Biochemist: The target is competence/damage-inducible protein A from Alphaproteobacteria, possibly just one domain of it.
Target sequence: MTDKKTTTAALLIIGDEILSGRTKDANLNHLAVWLGERGIQLKEARVIPDEEDIIVSAVNHCRAEFYYVFTTGGIGPTHDDITASCVAKAFGVPFGYHDEALRILTDYYGEQDLTDARKRMAMIPEGGILIDNPVSRAPGFQMDNVFVMAGIPKVMQAMLRDIEPRLEGGDKVLSRAIYVYRGESWFSALLEQVQNQFSGLSIGSYPFMNKGVFGATFVLRSQHEDVLEQALKLLQQGIEASGEEWHEGEPEKDPRWSGSPMNN
The binder is an 88-residue miniprotein.
Starting binder sequence: RSELAAMLAELRKDGKLQIIIRQEEDGFTAFIYAPPVPEPDLDGKPGSHTVKLKNEDGDTRPLSVRENNMADVLDEVLDELAEIAAAS

Co-folded model of the target and the binder:
């Protein structure tokens, strides 16, 4: 079996907009997919408040644990936009005006409209490498393996273009899915057997309901395409041997079904 | 979503929530802290998708959340929090 490289990342979503229920987060899904396409596995996501001790602790933990760390939110012009200063504290470096960042904002707003609040967006930890923001010009920044981005989805997505050439990915995790109209427990022994037969394979089981009919989706994941093909064939054969039918891909789900409640 | 906001305010003790979602080998583990804490203990065993909610009395309870990606896990966690608030 050929050796595979695994490159990991974490995302810190900073701010209370998702927690308050005013907005659904679009950044987590977009970044997870975008990183996966580049061979980077998003292993952890945190939704955390604008509180210094929490942000500093999360940054320090994640930058030590994962190959890359991404943050979104908290880099605007208001007093509760504290992400940049917290990152400086986490790294133990000075926090102050960055000459190029000031120049960018001065060119964008003009001297008369560069308020003290807007100037704060040019405060960057010492050693920070700017991340271009072609939408609204206020830059993000990189400190070592930490990439600090805006929280507005279209701004974050635009910033990723400047980040992309700085990243080195590992081997992609490939996936295949099948589903059945039976509860997952019908196949638990088969799933365990197939998973244990192959190293570098994981199988997830996900209940669903479609038009009132209960079922389960089985998602096979591996960095090895041959493992996926062999495991999928064994799983299909086992389902057929039990007299049940399988379907390729992901099922349609009832719109209001959100999975098991706390007690099933 | 206004009910979720009200519930989050009710669950907070002078603070806000902290949600942490970790990918495991065959699923996700989700942790909810209210109030948020620095250096949370994430040392749980891999397994089914488990949500741990710590209420204002310090009690925790698992929430079983099963989705195949982090964004759907987050949405399910937020929906479960709203249901807990409605039941109170």
């Amino acid at each position: 079996m050929t050796d595979k490289k695994t490159t990991t990342a974490a995302l810190l979503i900073i701010g209370d907009e998702i927690l308050s229920g005013r907005t659904k987060d679009a950044n987590l899904n977009h970044l997870a997919v975008w990183l996966g396409e580049r061979g980077i596995q998003l292993k952890e996501a945190r939704v955390i408040p604008d509180e210094e001790d929490i942000i500093v602790s999360a940054v320090n933990h994640c930058r030590a644990e994962f190959y890359y760390v991404f943050t979104t939110g908290g880099i605007g012009p208001t007093h509760d936009d504290i992400t940049a200063s917290c990152v400086a504290k986490a790294f133990g470096v000075p926090f102050g005006y960055h000459d190029e960042a000031l120049r960018i904002l001065t060119d964008y707003y003009g001297e008369q409209d560069l308020t003290d609040a807007r100037k704060r967006m040019a405060m960057i930890p010492e050693g920070g490498i700017l991340i271009d923001n072609p939408v609204s010009r206020a830059p993000g920044f990189q400190m070592d393996n930490v990439f600090v981005m805006a929280g507005i989805p279209k701004v974050m997505q635009a910033m990723l273009r400047d980040i992309e050439p700085r990243l080195e990915g590992g081997d992609k995790v490939l996936s295949r899915a099948i589903y059945v109209y039976r509860g997952e427990s019908w196949f638990s022994a088969l799933l365990e057997q197939v998973q244990n037969q192959f190293s570098g394979l994981s199988i997830g089981s996900y209940p669903f309901m479609n038009k009132g009919v209960f079922g389960a989706t089985f998602v096979l994941r591996s960095q090895h395409e041959d493992v996926l093909e062999q495991a999928l064939k064994l799983l299909q054969q086992g389902i057929e041997a039990s007299g049940e039918e399988w379907h390729e891909g992901e099922p349609e789900k009832d719109p209001r079904w959100s999975g098991s409640p706390m007690n099933n | 979503r206004s009910e979720l906001a009200a519930m989050l305010a009710e669950l907070r003790k002078d603070g806000k929530l902290q949600i942490i979602i970790r990918q495991e080998e065959d699923g996700f583990t989700a942790f909810i802290y209210a109030p948020p804490v620095p250096e949370p203990d994430l040392d749980g065993k891999p397994g089914s998708h488990t949500v741990k909610l710590k209420n204002e009395d310090g009690d925790t309870r698992p929430l079983s959340v099963r989705e195949n990606n982090m964004a759907d896990v987050l949405d399910e966690v937020l929906d479960e929090l709203a249901e807990i608030a409605a039941a109170s």
Every structure and binding effect discussed here is a model's prediction, not a laboratory result.
The first mutant of this parent is I20E + R22Y + E39H. Positions 20 and 22 are on the binder's first strand, and 39 is in a loop. What happens?

Structural biologist: Computed binding goes down sharply, so the parent stays. In the parent, binder I20 packs against target E44 and R46, binder R22 lies against E44, and the backbone of binder E39 hydrogen-bonds to target S57. The mutant has no reliably predicted placement, so its new contacts can't be read. One likely problem is I20E, which puts a negative charge where the parent has a greasy side chain beside E44.

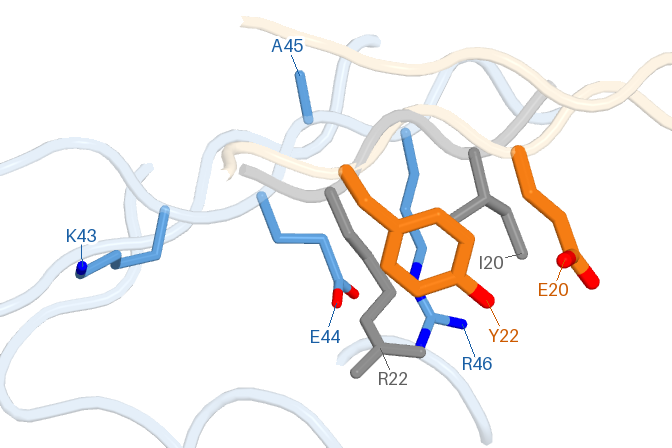
I20E and R22Y laid onto the parent's pose, with the old side chains gray, the new ones orange and target residues including E44 and R46 blue. Only one of the repeated predictions is pictured each time, with dashes for its possible hydrogen bonds; a bond that most other predictions lack is treated as absent in the text.

Biochemist: Next is P38V + L63I + D75Q. Positions 38 and 63 are in loops, and 75 is on the second helix.

Structural biologist: Computed binding is essentially unchanged, and the parent is kept. Binder P38 rests on target I54, a contact V38 doesn't hold steadily. Position 63 has no lasting contact either way. D75 forms a salt bridge with target K24, while Q75 only packs against it. Binder L78 gains a contact with target I18, which may help offset the losses.

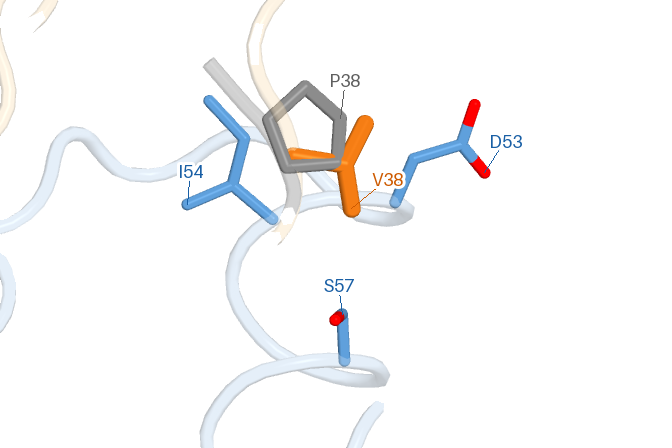
P38V beside target residues D53, I54 and S57.

Biochemist: Now L17F + M70R, with 17 in the loop before the first strand and 70 on the second helix.

Structural biologist: This is expected to be a weaker binder, so the parent carries on. F17 settles against target L19, where L17 had only marginal contacts. M70, however, packs on target L28, L42, K43 and E44, and R70 keeps none of that. The binder also shifts, and A71 loses target L28 and N29. A plausible reason is that a charged arginine suits this partly greasy site less well than methionine.

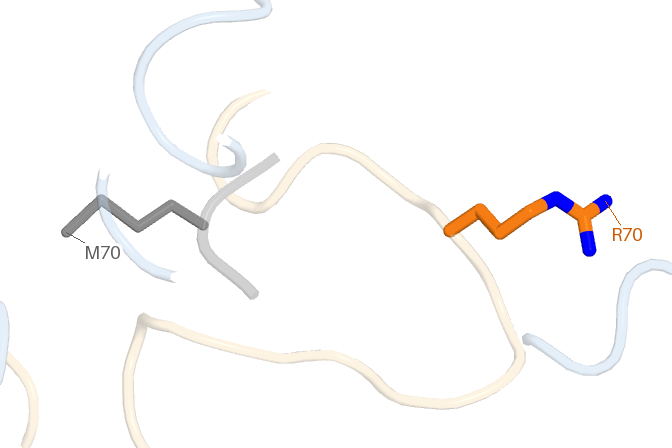
M70R with the old binder laid onto the new pose, where no target residue is close enough to be drawn.

Biochemist: What about R22E + D75V, one mutation on the first strand and one on the second helix?

Structural biologist: Computed binding goes down, and the parent is unchanged. E22 still touches target E44, but now two negative charges sit close together. V75 can't form the salt bridge that D75 makes with target K24. Both changes are electrically unfavorable, which probably contributes, though the mutant can't tell us which matters more.

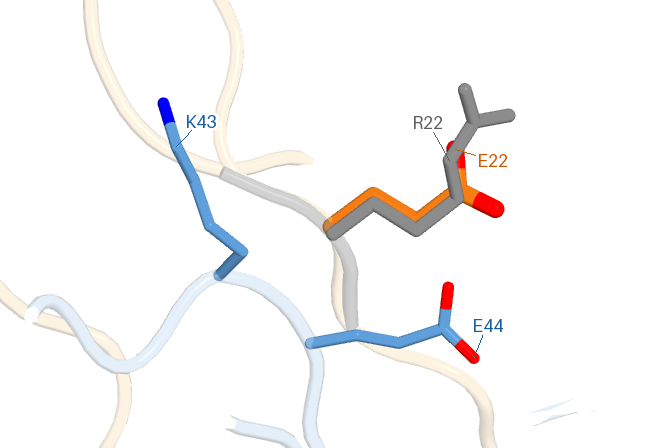
R22E beside target residues K43 and E44.

Biochemist: Then Q23K + A85R. Position 23 is on the first strand, and 85 is near the end of the second helix.

Structural biologist: Computed binding goes up, and this mutant becomes the new parent. K23 keeps the backbone pairing and packing with target K43, despite lying near the like-charged target R221. A85 touches nothing steadily, whereas the side chain of R85 hydrogen-bonds to the backbone of target L19. Binder K16, itself unmutated, also gains a salt bridge with target D16. These added polar contacts may explain the gain, but the two mutations aren't separated.

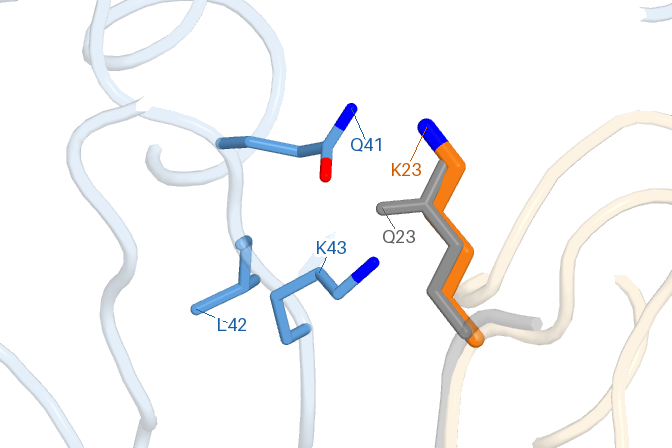
Q23K beside target residues Q41, L42 and K43.

Biochemist: On that parent, try Y33V + P38V + V73I: second strand, loop and second helix.

Structural biologist: It is expected to be a stronger binder, and it replaces the parent. Positions 33 and 73 have no steady target contact before or after. V38 still packs on target I54, but the backbone hydrogen bond from position 38 to S57 is gone. The pose shifts: binder K16 now packs on target D16 and P49, and Q18 on I54, while P36 loses P49 and I54, and D79 loses its salt bridge with K24. The contacts don't clearly explain the gain, nor do they show which mutation provides it.

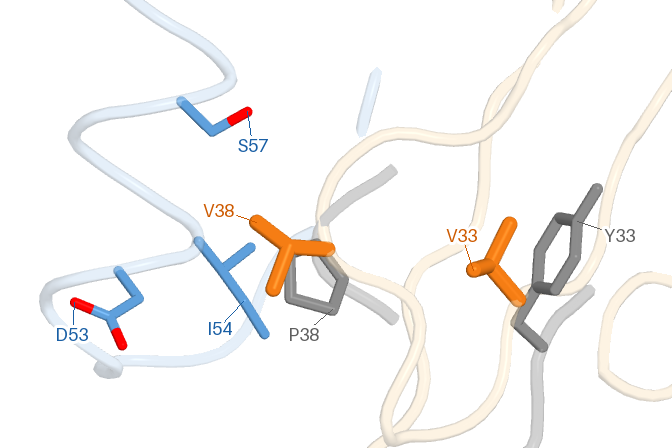
Y33V and P38V, with target residues D53, I54 and S57 drawn.

Biochemist: Next, A5Q + G44Q, on the first helix and in a loop.

Structural biologist: Computed binding falls a long way, so the parent stands. Neither position touches the target steadily, before or after. What disappears is the packing of binder K16 on target D16 and P49. That seems too little to account for so large a drop, and the contacts offer no fuller explanation.

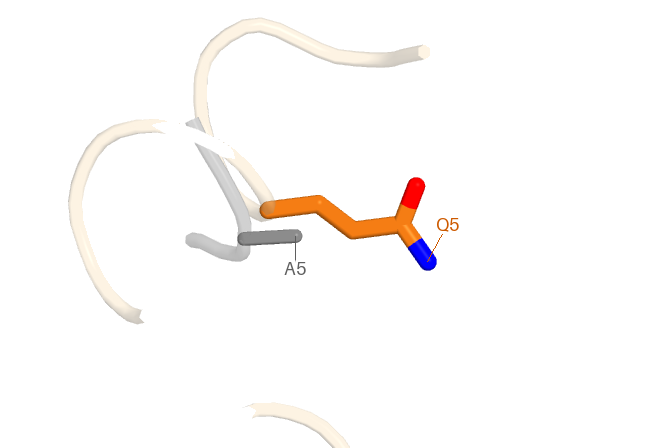
A5Q with the old binder laid onto the new pose, where no target residue is close enough to be drawn.

Biochemist: And I20L + R66W + L78M, covering the first strand, a loop and the second helix?

Structural biologist: A much weaker binder is expected, and the parent remains. L20 keeps I20's contacts with target E44 and R46, and M78 gains packing on L19. R66 gives up its salt bridge with target E184, and W66 packs on M262 instead. The binder moves, and K16 loses target D16 and P49. Losing the charge at position 66 is a reasonable suspect, but not a proven one.

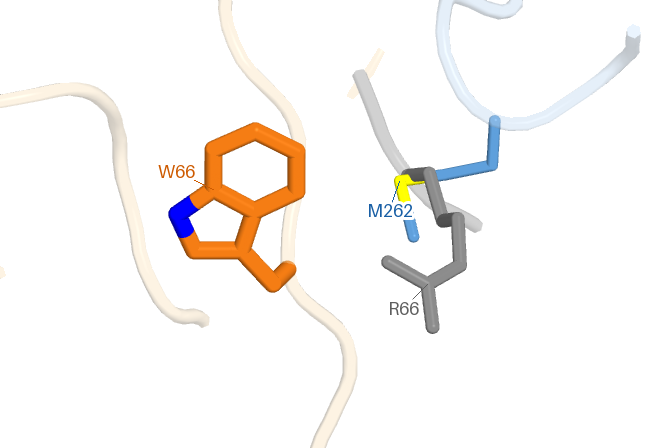
R66W with the old binder laid onto the new pose, near target residue M262.

Biochemist: Consider K16R + D57K, both in loops.

Structural biologist: Computed binding goes down, and the parent is retained. R16 keeps the salt bridges K16 makes with target D16 and E51, but not its packing on D16, P49 and E51. Position 57 has no steady contact in either version. Binder N68 also loses its hydrogen bond to target Y206. Arginine preserves the charge, so charge alone may not be enough at position 16.

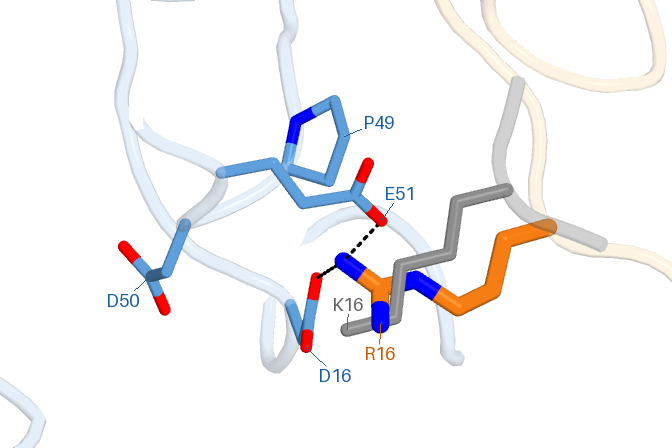
K16R beside target residues D16, P49, D50 and E51.

Biochemist: What does K16L + I21M + M70E do, in the loop, first strand and second helix?

Structural biologist: It is predicted to bind less well, so the parent goes forward unchanged. L16 still packs on target P49 but, being uncharged, loses the salt bridges with D16 and E51. M21 keeps the backbone pairing with target A45 and adds packing on L28 and A45. E70 retains only L28 of M70's four contacts. The pose shifts too, costing A71 its packing and D75 its salt bridge with K24. Lost charge pairing at 16 is one likely factor among several.

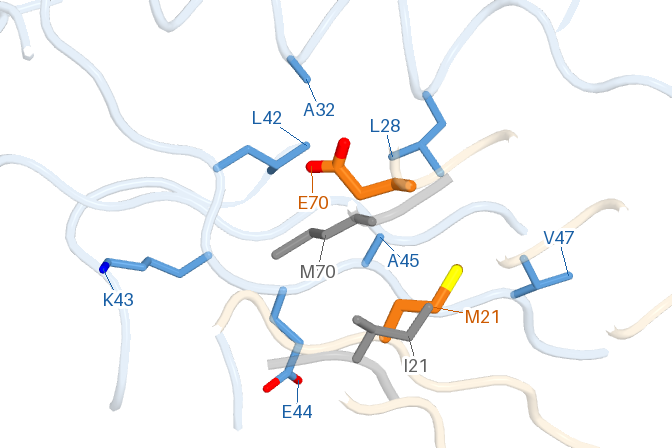
I21M and M70E among target residues including L28, L42, K43, E44 and A45.

Biochemist: Now Q18E + N68V + L74Y: first strand, loop and second helix.

Structural biologist: Computed binding drops heavily, and the parent holds. In the parent, Q18 packs on target I48 and I54, N68 packs on and hydrogen-bonds to Y206, and L74 packs on L28 and V47. The mutant's placement is too uncertain to show what replaces them. Q18E may well hurt by setting a full charge against two greasy isoleucines.

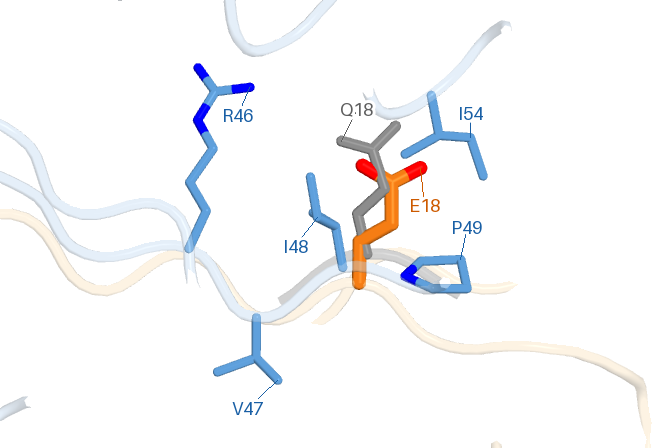
Q18E beside target residues including I48 and I54.

Biochemist: N68W + N69S changes two neighboring loop residues. How does that compare?

Structural biologist: A weaker binder is expected, and the parent stays in place. N68 loses both its hydrogen bond and its packing with target Y206, and W68 finds no steady partner. Position 69 contributes little either way. The shifted pose gains a salt bridge from binder R22 to target E44, but K16 and Q18 lose packing. Tryptophan's bulk may not fit where the smaller, polar asparagine does.

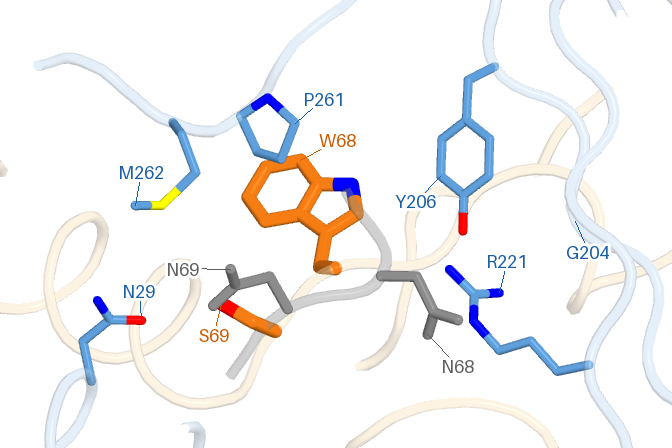
N68W and N69S near target residues including N29, Y206 and M262.

Biochemist: Next, R22E + K23R + E39D, two on the first strand and one in a loop.

Structural biologist: Computed binding goes down sharply; the parent is kept. E22 again faces the like-charged target E44. R23 keeps K23's contacts with target K43 and adds a side-chain hydrogen bond to the backbone of L42. E39 has a salt bridge with target R46, a hydrogen bond to S57 and packing on H61, and D39 holds none of them. Aspartate's shorter side chain may be part of the reason.

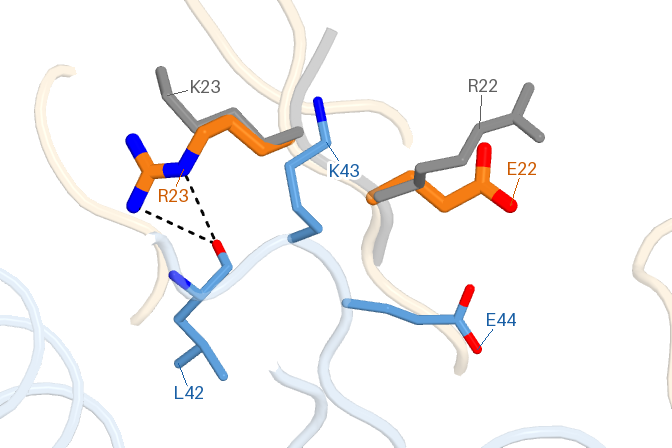
R22E and K23R beside target residues L42, K43 and E44.

Biochemist: How about V38I + R66M + R85Q, with two loop positions and one on the second helix?

Structural biologist: Binding is predicted to be far weaker, so the parent is untouched. I38 loses V38's packing on target I54. M66, having no charge, can't keep the salt bridge with E184. Q85 loses R85's hydrogen bond to the backbone of L19, although binder R12 picks up a similar one. K16 also lets go of target D16 and P49. Several contacts fail together, so no single mutation can be blamed.

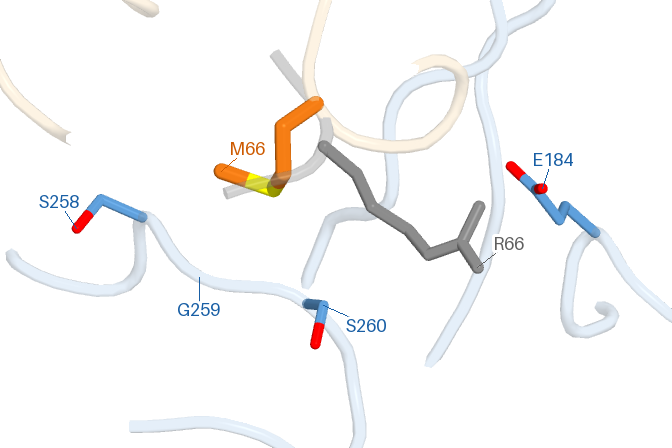
R66M beside target residues E184, S258, G259 and S260.

Biochemist: Then R22N + K23Q + M70K, two on the first strand and one on the second helix.

Structural biologist: Computed binding falls steeply, and the parent survives. The model finds no dependable placement, so only the parent's contacts can be discussed: R22 lies marginally near target K43 and E44, K23 pairs with K43, and M70 packs on L28, L42, K43 and E44. K70 would bring a positive charge close to target K43, a possible source of trouble.

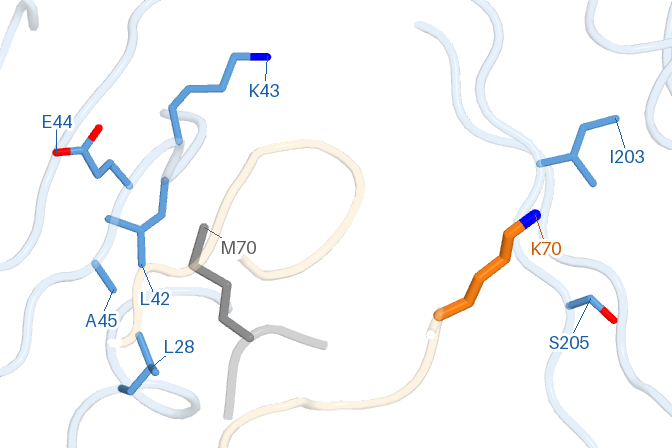
M70K laid onto the parent's pose, near target residues including L28, L42, K43 and E44.

Biochemist: Last, K16R + L74V, in the loop and on the second helix.

Structural biologist: A much weaker binder is expected, so the parent doesn't change. R16 keeps its salt bridge with target E51 but exchanges D16 for D53, and P49 for I54. V74 still packs on target L28 and V47, as L74 does. Elsewhere, N68 loses its hydrogen bond to Y206. Valine's smaller size may weaken the packing, but the contacts don't settle it.

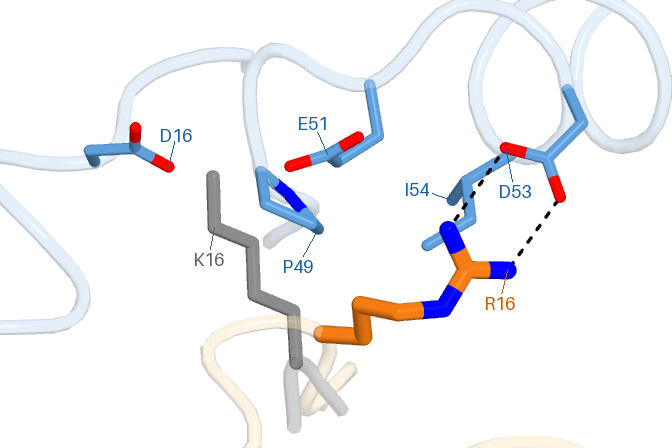
K16R beside target residues D16, P49, E51, D53 and I54.

Biochemist: Which design finishes as the best?

Structural biologist: It is the Y33V + P38V + V73I mutant, which also carries Q23K + A85R. Its computed binding is far better than the starting design's.
Final binder sequence: RSELAAMLAELRKDGKLQIIIRKEEDGFTAFIVAPPVVEPDLDGKPGSHTVKLKNEDGDTRPLSVRENNMADILDEVLDELAEIRAAS

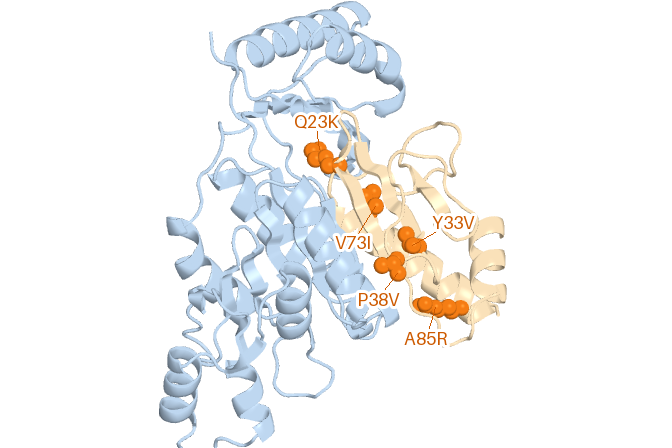
The whole final complex, with the target pale blue, the binder pale orange and the side chains changed from the start shown as orange spheres.

Biochemist: So what does this target want from a binder?

Structural biologist: The predictions favor a first strand that pairs with target residues 43 to 47 through binder positions 19, 21 and 23. Keep isoleucine at 20, and an uncharged side chain such as glutamine at 18, near target I48 and I54. Avoid glutamate at 22, beside target E44; both mutants carrying it lose.

On the second helix, they favor methionine at 70 and leucine at 74, against the patch around target L28. Arginine, glutamate and lysine at 70 all appear in losing mutants. D75 suits target K24, though glutamine there is tolerated in one combination.

Around the edges, lysine at 16 pairs with target D16 and E51, and neither arginine nor leucine matches it. Glutamate at 39, arginine at 66 and asparagine at 68 also look worth keeping, for target R46, E184 and Y206. Valine at 38 and arginine at 85 come with the gains.

Nearly all of this rests on mutations made together, so these are preferences, not proven single effects. And A5Q + G44Q is a warning that positions without target contacts aren't automatically safe to change.